The starting design is a 92-residue minibinder that rests two helices and a short strand against a surface of Clitocypin-2, from Clitocybe nebularis, made mostly of loops.

Target sequence: MASLEDGIYRLRAVTTHNPDPGVGGEYATVEGARRPVKAEPNTPPFFEQQIWQVTRNADGQYTIKYQGLNTPFEYGFSYDELEPNAPVIAGDPKEYILQLVPSTADVYIIRAPIQRIGVDVEVGVQGNTLVYKFFPVDGSGGDRPAWRFTRE

Starting design: GRPPTPEEIEAQFREFRKQLETFIAAYALYLEFMRAVEEYRRRGGRGYFEYMGRRYTPAQFRRLYRWYERWARELPRTLELLARMLERILRQ

Co-folded model of the target and the binder:
């Protein structure tokens, strides 16, 4: 069972069918406490806000906590209610399943562990905002949102 | 293939403008950062580094400096990509 080492990462939005899209890309970026997590380029000023402590808990699930250079670790990937296209919030950290994309070393699907009947709930992007996307469980085979975890 | 429509050309130009504006804003911040570095070093390079209303410990400053340095190393490549985008649009 592959597992991601605890550490500090930048998270680049990719997809399972295009896990290595080349130069550029958009990264999970904190806008502010309790605000939606954004997808922004890895440039000034955003690159200070794209550092995440990823930690595996005893149950094998992960928290993804913001590690700002001059802010405490208080927020992480979170949600109030899981609905299609609801934003990922920088709030009280929730736990997620990280599923390695086959044939990659560092690309993961970020899945909410609360499974509604017949769907997977996965972190993707809509516009410039991280959102929860819903997909059929046994109808999958299409392109899925995924994230390249690059150790800082 | 077929020549692009006017709408497709406009979309390409909008994307170019967006990337150029992102670059200009990022570069302005890089210049502000380098000014802050010069001031910090002039004062002895000790204590908190201050930049854009924020304070950074020496360890935090070294990480921030490394990120700006890494970004700056890519400037020639970024500029080349922008130039190629524009050339492609203008050739159409």
């Amino acid at each position: 069972m592959a597992s991601l080492e605890d550490g500090i990462y930048r998270l680049r939005a990719v997809t399972t069918h295009n896990p290595d899209p080349g130069v550029g890309g958009e990264y999970a970026t904190v806008e502010g406490a309790r605000r939606p997590v954004k997808a922004e380029p890895n440039t000034p000023p955003f690159f200070e806000q794209q550092i995440w402590q990823v930690t595996r808990n005893a149950d094998g699930q992960y928290t993804i906590k913001y590690q700002g250079l001059n802010t405490p670790f208080e927020y992480g990937f979170s949600y109030d209610e899981l609905e299609p296209n609801a934003p990922v919030i920088a709030g009280d950290p929730k736990e997620y399943i990280l599923q390695l994309v086959p044939s990659t070393a560092d690309v993961y699907i970020i899945r909410a562990p609360i499974q509604r009947i017949g769907v997977d709930v996965e972190v993707g992007v809509q516009g410039n905002t991280l959102v929860y996307k819903f997909f059929p469980v046994d109808g999958s085979g299409g392109d899925r949102p995924a994230w390249r975890f690059t150790r800082e | 293939g077929r020549p692009p429509t006017p709408e497709e050309i406009e979309a390409q130009f909008r994307e170019f403008r967006k990337q150029l504006e992102t670059f200009i804003a990022a570069y302005a911040l890089y210049l502000e950062f380098m000014r802050a570095v010069e001031e910090y070093r002039r004062r002895g390079g000790r204590g908190y580094f201050e930049y854009m209303g924020r304070r950074y410990t020496p360890a935090q400053f070294r990480r921030l400096y490394r990120w700006y340095e890494r970004w700056a190393r890519e400037l020639p490549r970024t500029l080349e990509l922008l130039a190629r985008m524009l050339e492609r649009i203008l050739r159409q």

The binder's second helix gathers Trp67, Tyr68 and Trp71 around the target's Phe47, while its first helix covers target Pro44 and Pro45. From the strand, Arg54 and Tyr56 make polar contacts with target Glu48. Below, residues belong to the binder unless identified as the target's. All structures and effects here are computed by a structural model, so they are plausible but untested by experiment.

## Step 1: A26G/L29I/M85R

In the first helix, Ala26 lies against target Pro44, and Leu29 against target Pro44 and Pro45. Met85, in the second, has no regular partner. Together, the mutations are expected to hurt.

Ile29 still covers both prolines, while Gly26 only grazes target Pro44. Losing a methyl group may cost packing or helix stability in this setting, but its effect is not isolated.

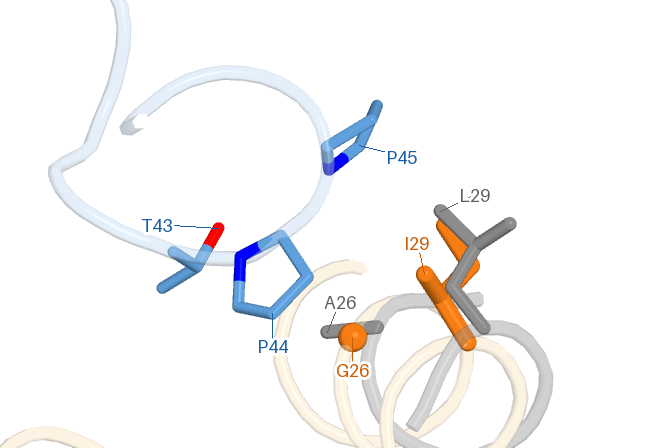
L29I and A26G beside target Thr43, Pro44 and Pro45, with old side chains in gray, new ones in orange and target residues in blue. The close-ups each come from a single predicted structure, whose polar contacts are dashed; only those that persist from model to model count as bonds in the text.

## Step 2: L81E

Leu81, late in the second helix, just brushes target Val23. With glutamate there, predicted binding is essentially unchanged, and the start remains the best design so far.

Glu81 settles against that valine, while Tyr56 loses touch with target Leu69. This edge of the interface may be open enough to keep the charge in water.

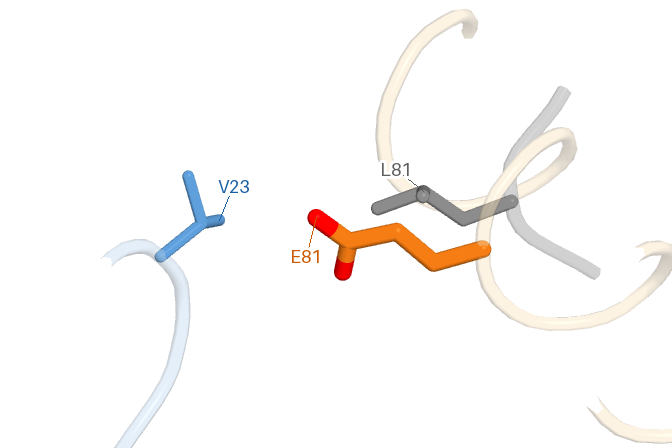
L81E next to target Val23.

## Step 3: F13L/T22I/W67E

Phe13 is off the interface, and Thr22 skims target Pro41 and Thr43. Trp67 nestles among target Phe47, Glu48, Ile51, Leu69 and Glu152, hydrogen bonding to the last. The result is a predicted loss.

Ile22 meets target Pro41. Glu67 keeps target Phe47 and forms a salt bridge with target Arg10, but also sits near the negative charge of target Glu152. The ion pair is probably poor compensation for the broad tryptophan ring.

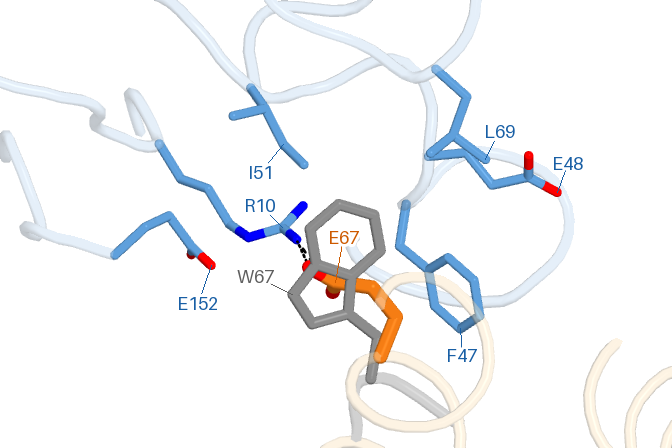
W67E among target Arg10, Phe47, Glu48, Ile51, Leu69 and Glu152.

## Step 4: L29I/E69V/M85R

Leu29 covers target Pro44 and Pro45, whereas Glu69 and Met85 in the second helix make no lasting contact. This combination is expected to help slightly and becomes the best design so far.

Ile29 holds the same prolines, and neither Val69 nor Arg85 engages the target, so the contacts offer no clear explanation. Step 1 shared two of these mutations, which suggests the difference lies in adding E69V, keeping Ala26, or both.

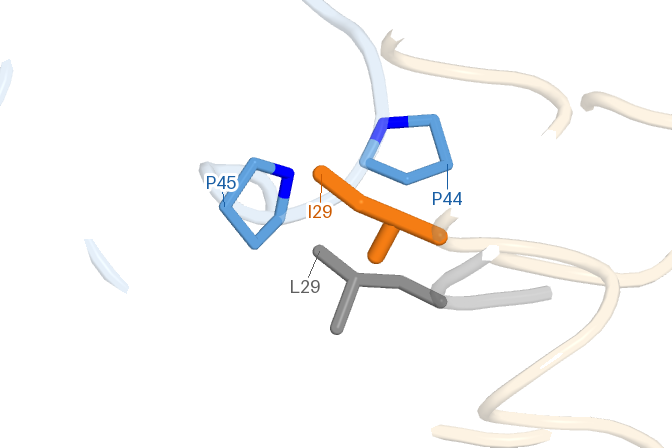
L29I against target Pro44 and Pro45.

## Step 5: I29W/W67H/W71M

Ile29 sits on the target's proline pair, Trp67 spans the patch around target Phe47, and Trp71 covers target Thr43, Pro44 and Phe47. Predicted binding stays about level, and the mutations are not kept.

The binder adopts a different pose, with Trp29 on target Pro41 and Thr43, His67 hydrogen bonding to target Asn42, and Met71 on target Val23. These contacts may offset those lost, so the tryptophans could still matter in the original arrangement.

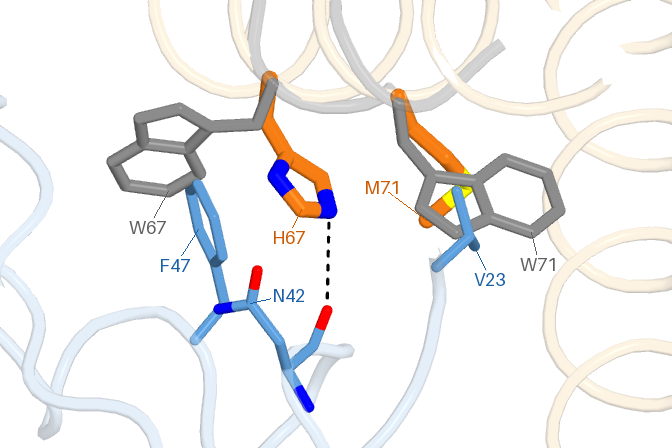
W67H and W71M with target Val23, Asn42 and Phe47, the earlier binder overlaid on the new pose.

## Step 6: K18I

Lys18, in the first helix, has no consistent contact with the target. Isoleucine is expected to make little difference and is not carried forward.

It finds no partner either, which probably explains the tolerance. Elsewhere, Gln60 gains a hydrogen bond to target Asn70 as Arg70 loses its salt bridge with target Glu152.

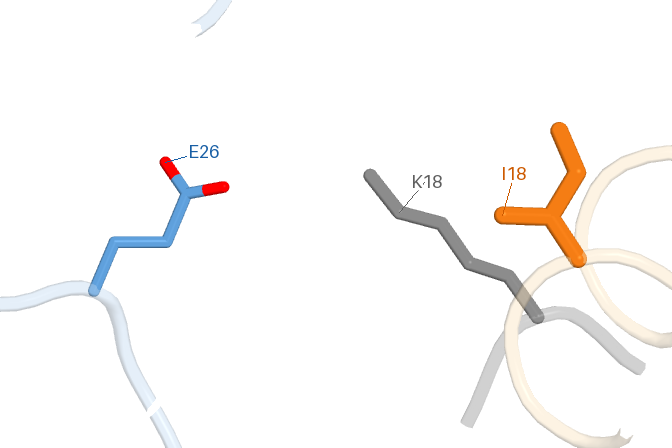
K18I shown with target Glu26.

## Step 7: M52S/W67K/L81V

Met52 reaches from a loop to target Pro45, Trp67 fills its patch beside target Phe47, and Leu81 now leans on target Val23. The predicted loss is large.

The binder can no longer be placed reliably, leaving no new contacts to interpret. Removing hydrophobic surface from several parts of the interface at once is a likely cause.

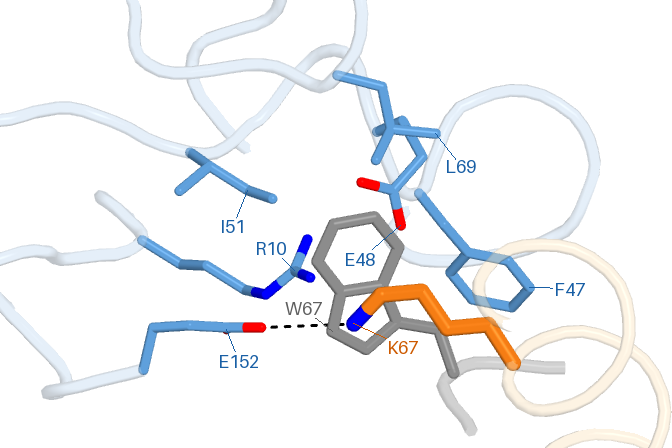
W67K with target Arg10, Phe47, Glu48, Ile51, Leu69 and Glu152.

## Step 8: E21A/A26G/F61L

Glu21 in the first helix and Phe61 in the second lack regular target partners, and Ala26 by now only skims target Thr43 and Pro44. This set is expected to enhance affinity, and all three mutations join the best design so far.

Ala21 and Leu61 stay off the target, and Gly26 scarcely reaches it. Nearby, Gln19 gains a hydrogen bond to the backbone of target Val23, and Phe23 meets target Thr43, perhaps because the first helix seats differently. A26G also appeared in the predicted loss of step 1, so glycine itself cannot be assumed to help.

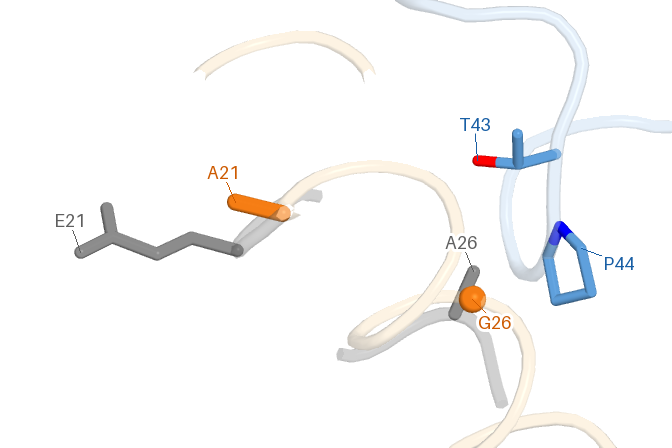
A26G and E21A with target Thr43 and Pro44.

## Step 9: I29Y/Y30M/M52V

These positions surround the target's Pro44 and Pro45: Ile29 touches both, Tyr30 grazes the former and Met52 rests on the latter. Predicted binding is sharply reduced.

Tyr29 retains the prolines and Met30 remains marginal, but Val52 falls out of contact. The salt bridge from Arg54 to target Glu48 disappears, as do hydrogen bonds to target Leu69 and Asn70. A bulkier residue at 29 and a shorter one at 52 may shift the neighboring strand.

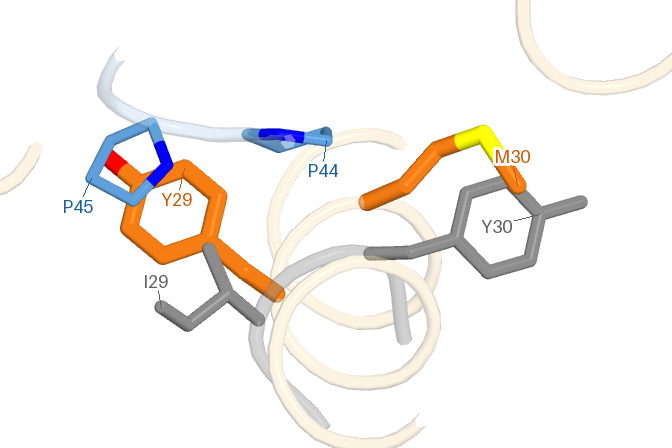
I29Y and Y30M beside target Pro44 and Pro45.

## Step 10: Y48L

Tyr48 lies in a binder loop, clear of the target. Leucine brings no appreciable predicted change, so tyrosine stays.

Leu48 is also out of contact. The Gln19 hydrogen bond and the Arg54 salt bridge both drop away, suggesting that neither is indispensable.

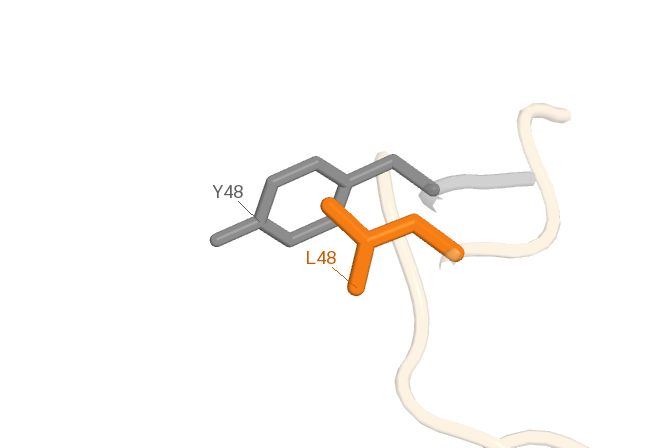
Y48L, with no target residue near enough to show.

## Step 11: F23H/W67K/R85L

Phe23 touches target Thr43, Trp67 lies across target Phe47, Glu48, Ile51 and Leu69, and Arg85 brushes target Pro21 and Val23. Replacing them is expected to reduce affinity greatly.

His23 keeps the threonine contact, and Leu85 has no partner. Lys67 still touches target Phe47 and forms salt bridges with target Glu48 and Glu152, but approaches the positive target Arg10. As in step 3, charge seems a poor substitute for aromatic packing, though the accompanying mutations may contribute.

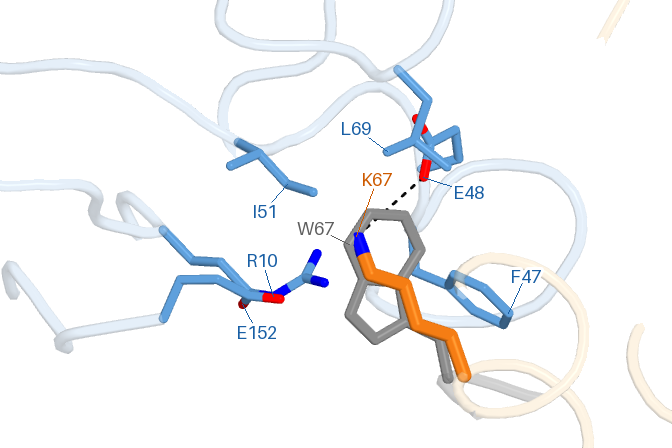
W67K amid target Arg10, Phe47, Glu48, Ile51, Leu69 and Glu152.

## Step 12: G26L/W71M/R85S

Gly26 and Arg85 make only glancing contacts, while Trp71 presses on target Thr43, Pro44 and Phe47. A large predicted loss follows.

No dependable pose emerges. Methionine lacks tryptophan's flat face, and leucine may crowd the space near target Pro44, but both explanations are tentative.

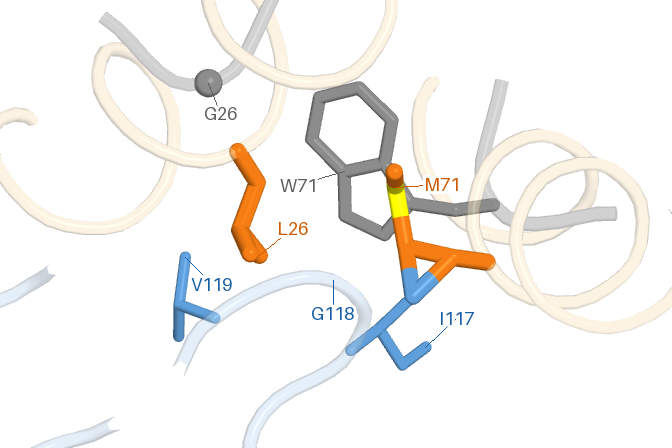
W71M and G26L with target Ile117, Gly118 and Val119, the earlier binder overlaid on the new pose.

## Step 13: I29M/Q60V/W71I

Ile29 and Trp71 share target Pro44, and Gln60, in the second helix, lies against target Leu69 and hydrogen bonds to its backbone. These mutations are expected to hurt badly.

Again the binder's placement is uncertain. Valine's side chain cannot make that hydrogen bond, and isoleucine covers less area than tryptophan, so separate footholds may weaken together.

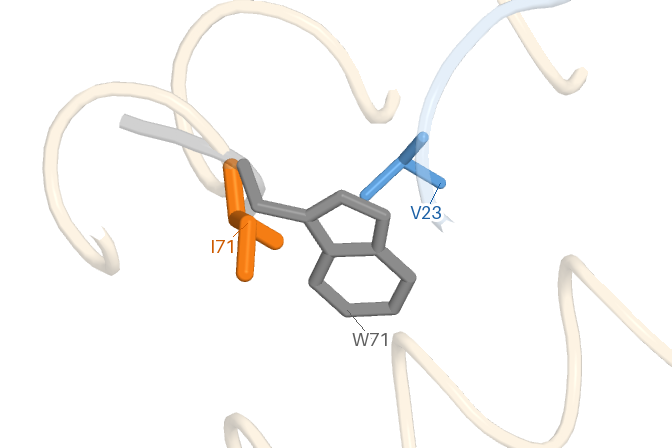
W71I with target Val23, the earlier binder overlaid on the new pose.

## Step 14: Q19Y/G26F/W71F

Gln19 bonds to the backbone of target Val23, Gly26 sits lightly by target Pro44, and Trp71 covers that proline and its surroundings. Predicted binding falls steeply.

Tyr19 hydrogen bonds to the backbone of target Gly25 and Asn42, and Phe71 keeps the tryptophan's partners. However, Phe26 finds no stable contact, and Thr22, Phe23 and Ile29 lose target Pro41, Thr43 and Pro44, respectively. The added bulk may lever the first helix off this loop.

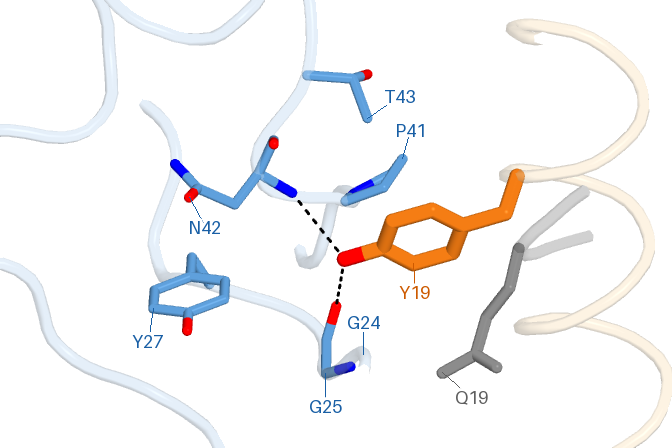
Q19Y with target Gly24, Gly25, Tyr27, Pro41, Asn42 and Thr43, the earlier binder overlaid on the new pose.

## Step 15: F23Q

Phe23, in the first helix, rests its ring on target Thr43. Glutamine gives a predicted gain and is kept.

Gln23 only grazes the threonine, and Arg85 takes over from Gln19 in hydrogen bonding to the backbone of target Val23. This lone mutation earns the credit, though the mechanism looks indirect: a slimmer, polar side chain may let the helices settle more comfortably.

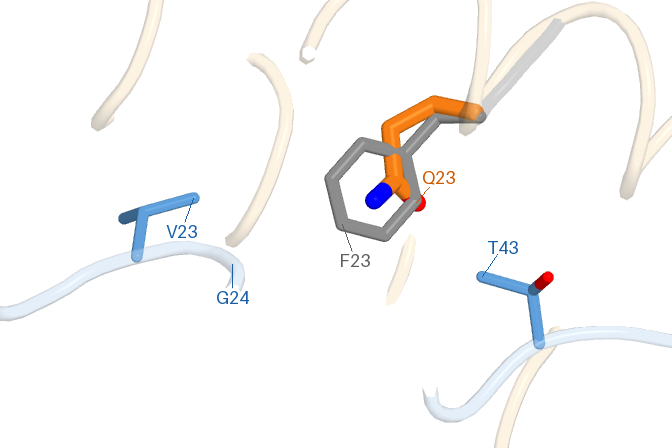
F23Q near target Val23, Gly24 and Thr43.

## What this target wants

The best design overall is that of step 15, carrying E21A/F23Q/A26G/L29I/F61L/E69V/M85R. Its predicted binding is much improved over the start, and its interface is modelled with confidence.

Final design: GRPPTPEEIEAQFREFRKQLATQIAGYAIYLEFMRAVEEYRRRGGRGYFEYMGRRYTPAQLRRLYRWYVRWARELPRTLELLARRLERILRQ

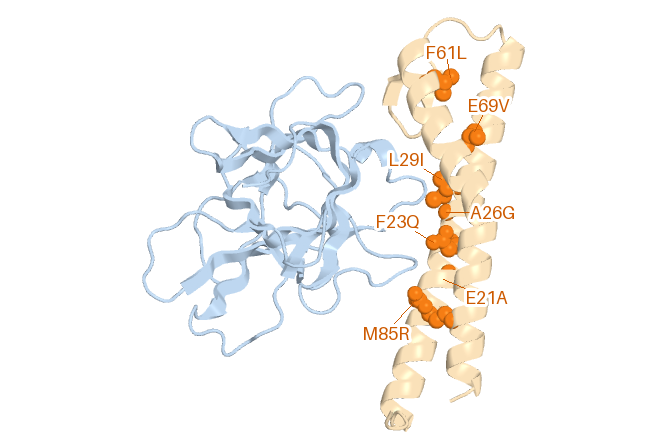
The final complex, with the target in pale blue, the binder in pale orange and side chains that differ from the start as orange spheres.

The predictions favor an aromatic center of Trp67, Tyr68 and Trp71 around target Phe47 and Pro44. Beside it, they favor medium-sized hydrophobic residues, Ile29 and Met52, on the target's proline pair, with Thr22 on target Pro41 and Thr78, Leu81 and Leu82 around target Val23.

Polar side chains complete the rim. Arg54 and Tyr56 meet target Glu48, Arg70 pairs with target Glu152, and Gln60 and Arg85 bond to the target's backbone. In the first helix, glutamine is preferred to phenylalanine at 23, and position 26 seems best kept small.

The predictions argue against either charge at 67, where the target presents both positive and negative neighbors, and against shrinking Trp71, which was tolerated only in a different pose. Those warnings come from combined mutations, but they point the same way: preserve the broad packing at the center, since extra salt bridges or hydrogen bonds are unlikely to replace it.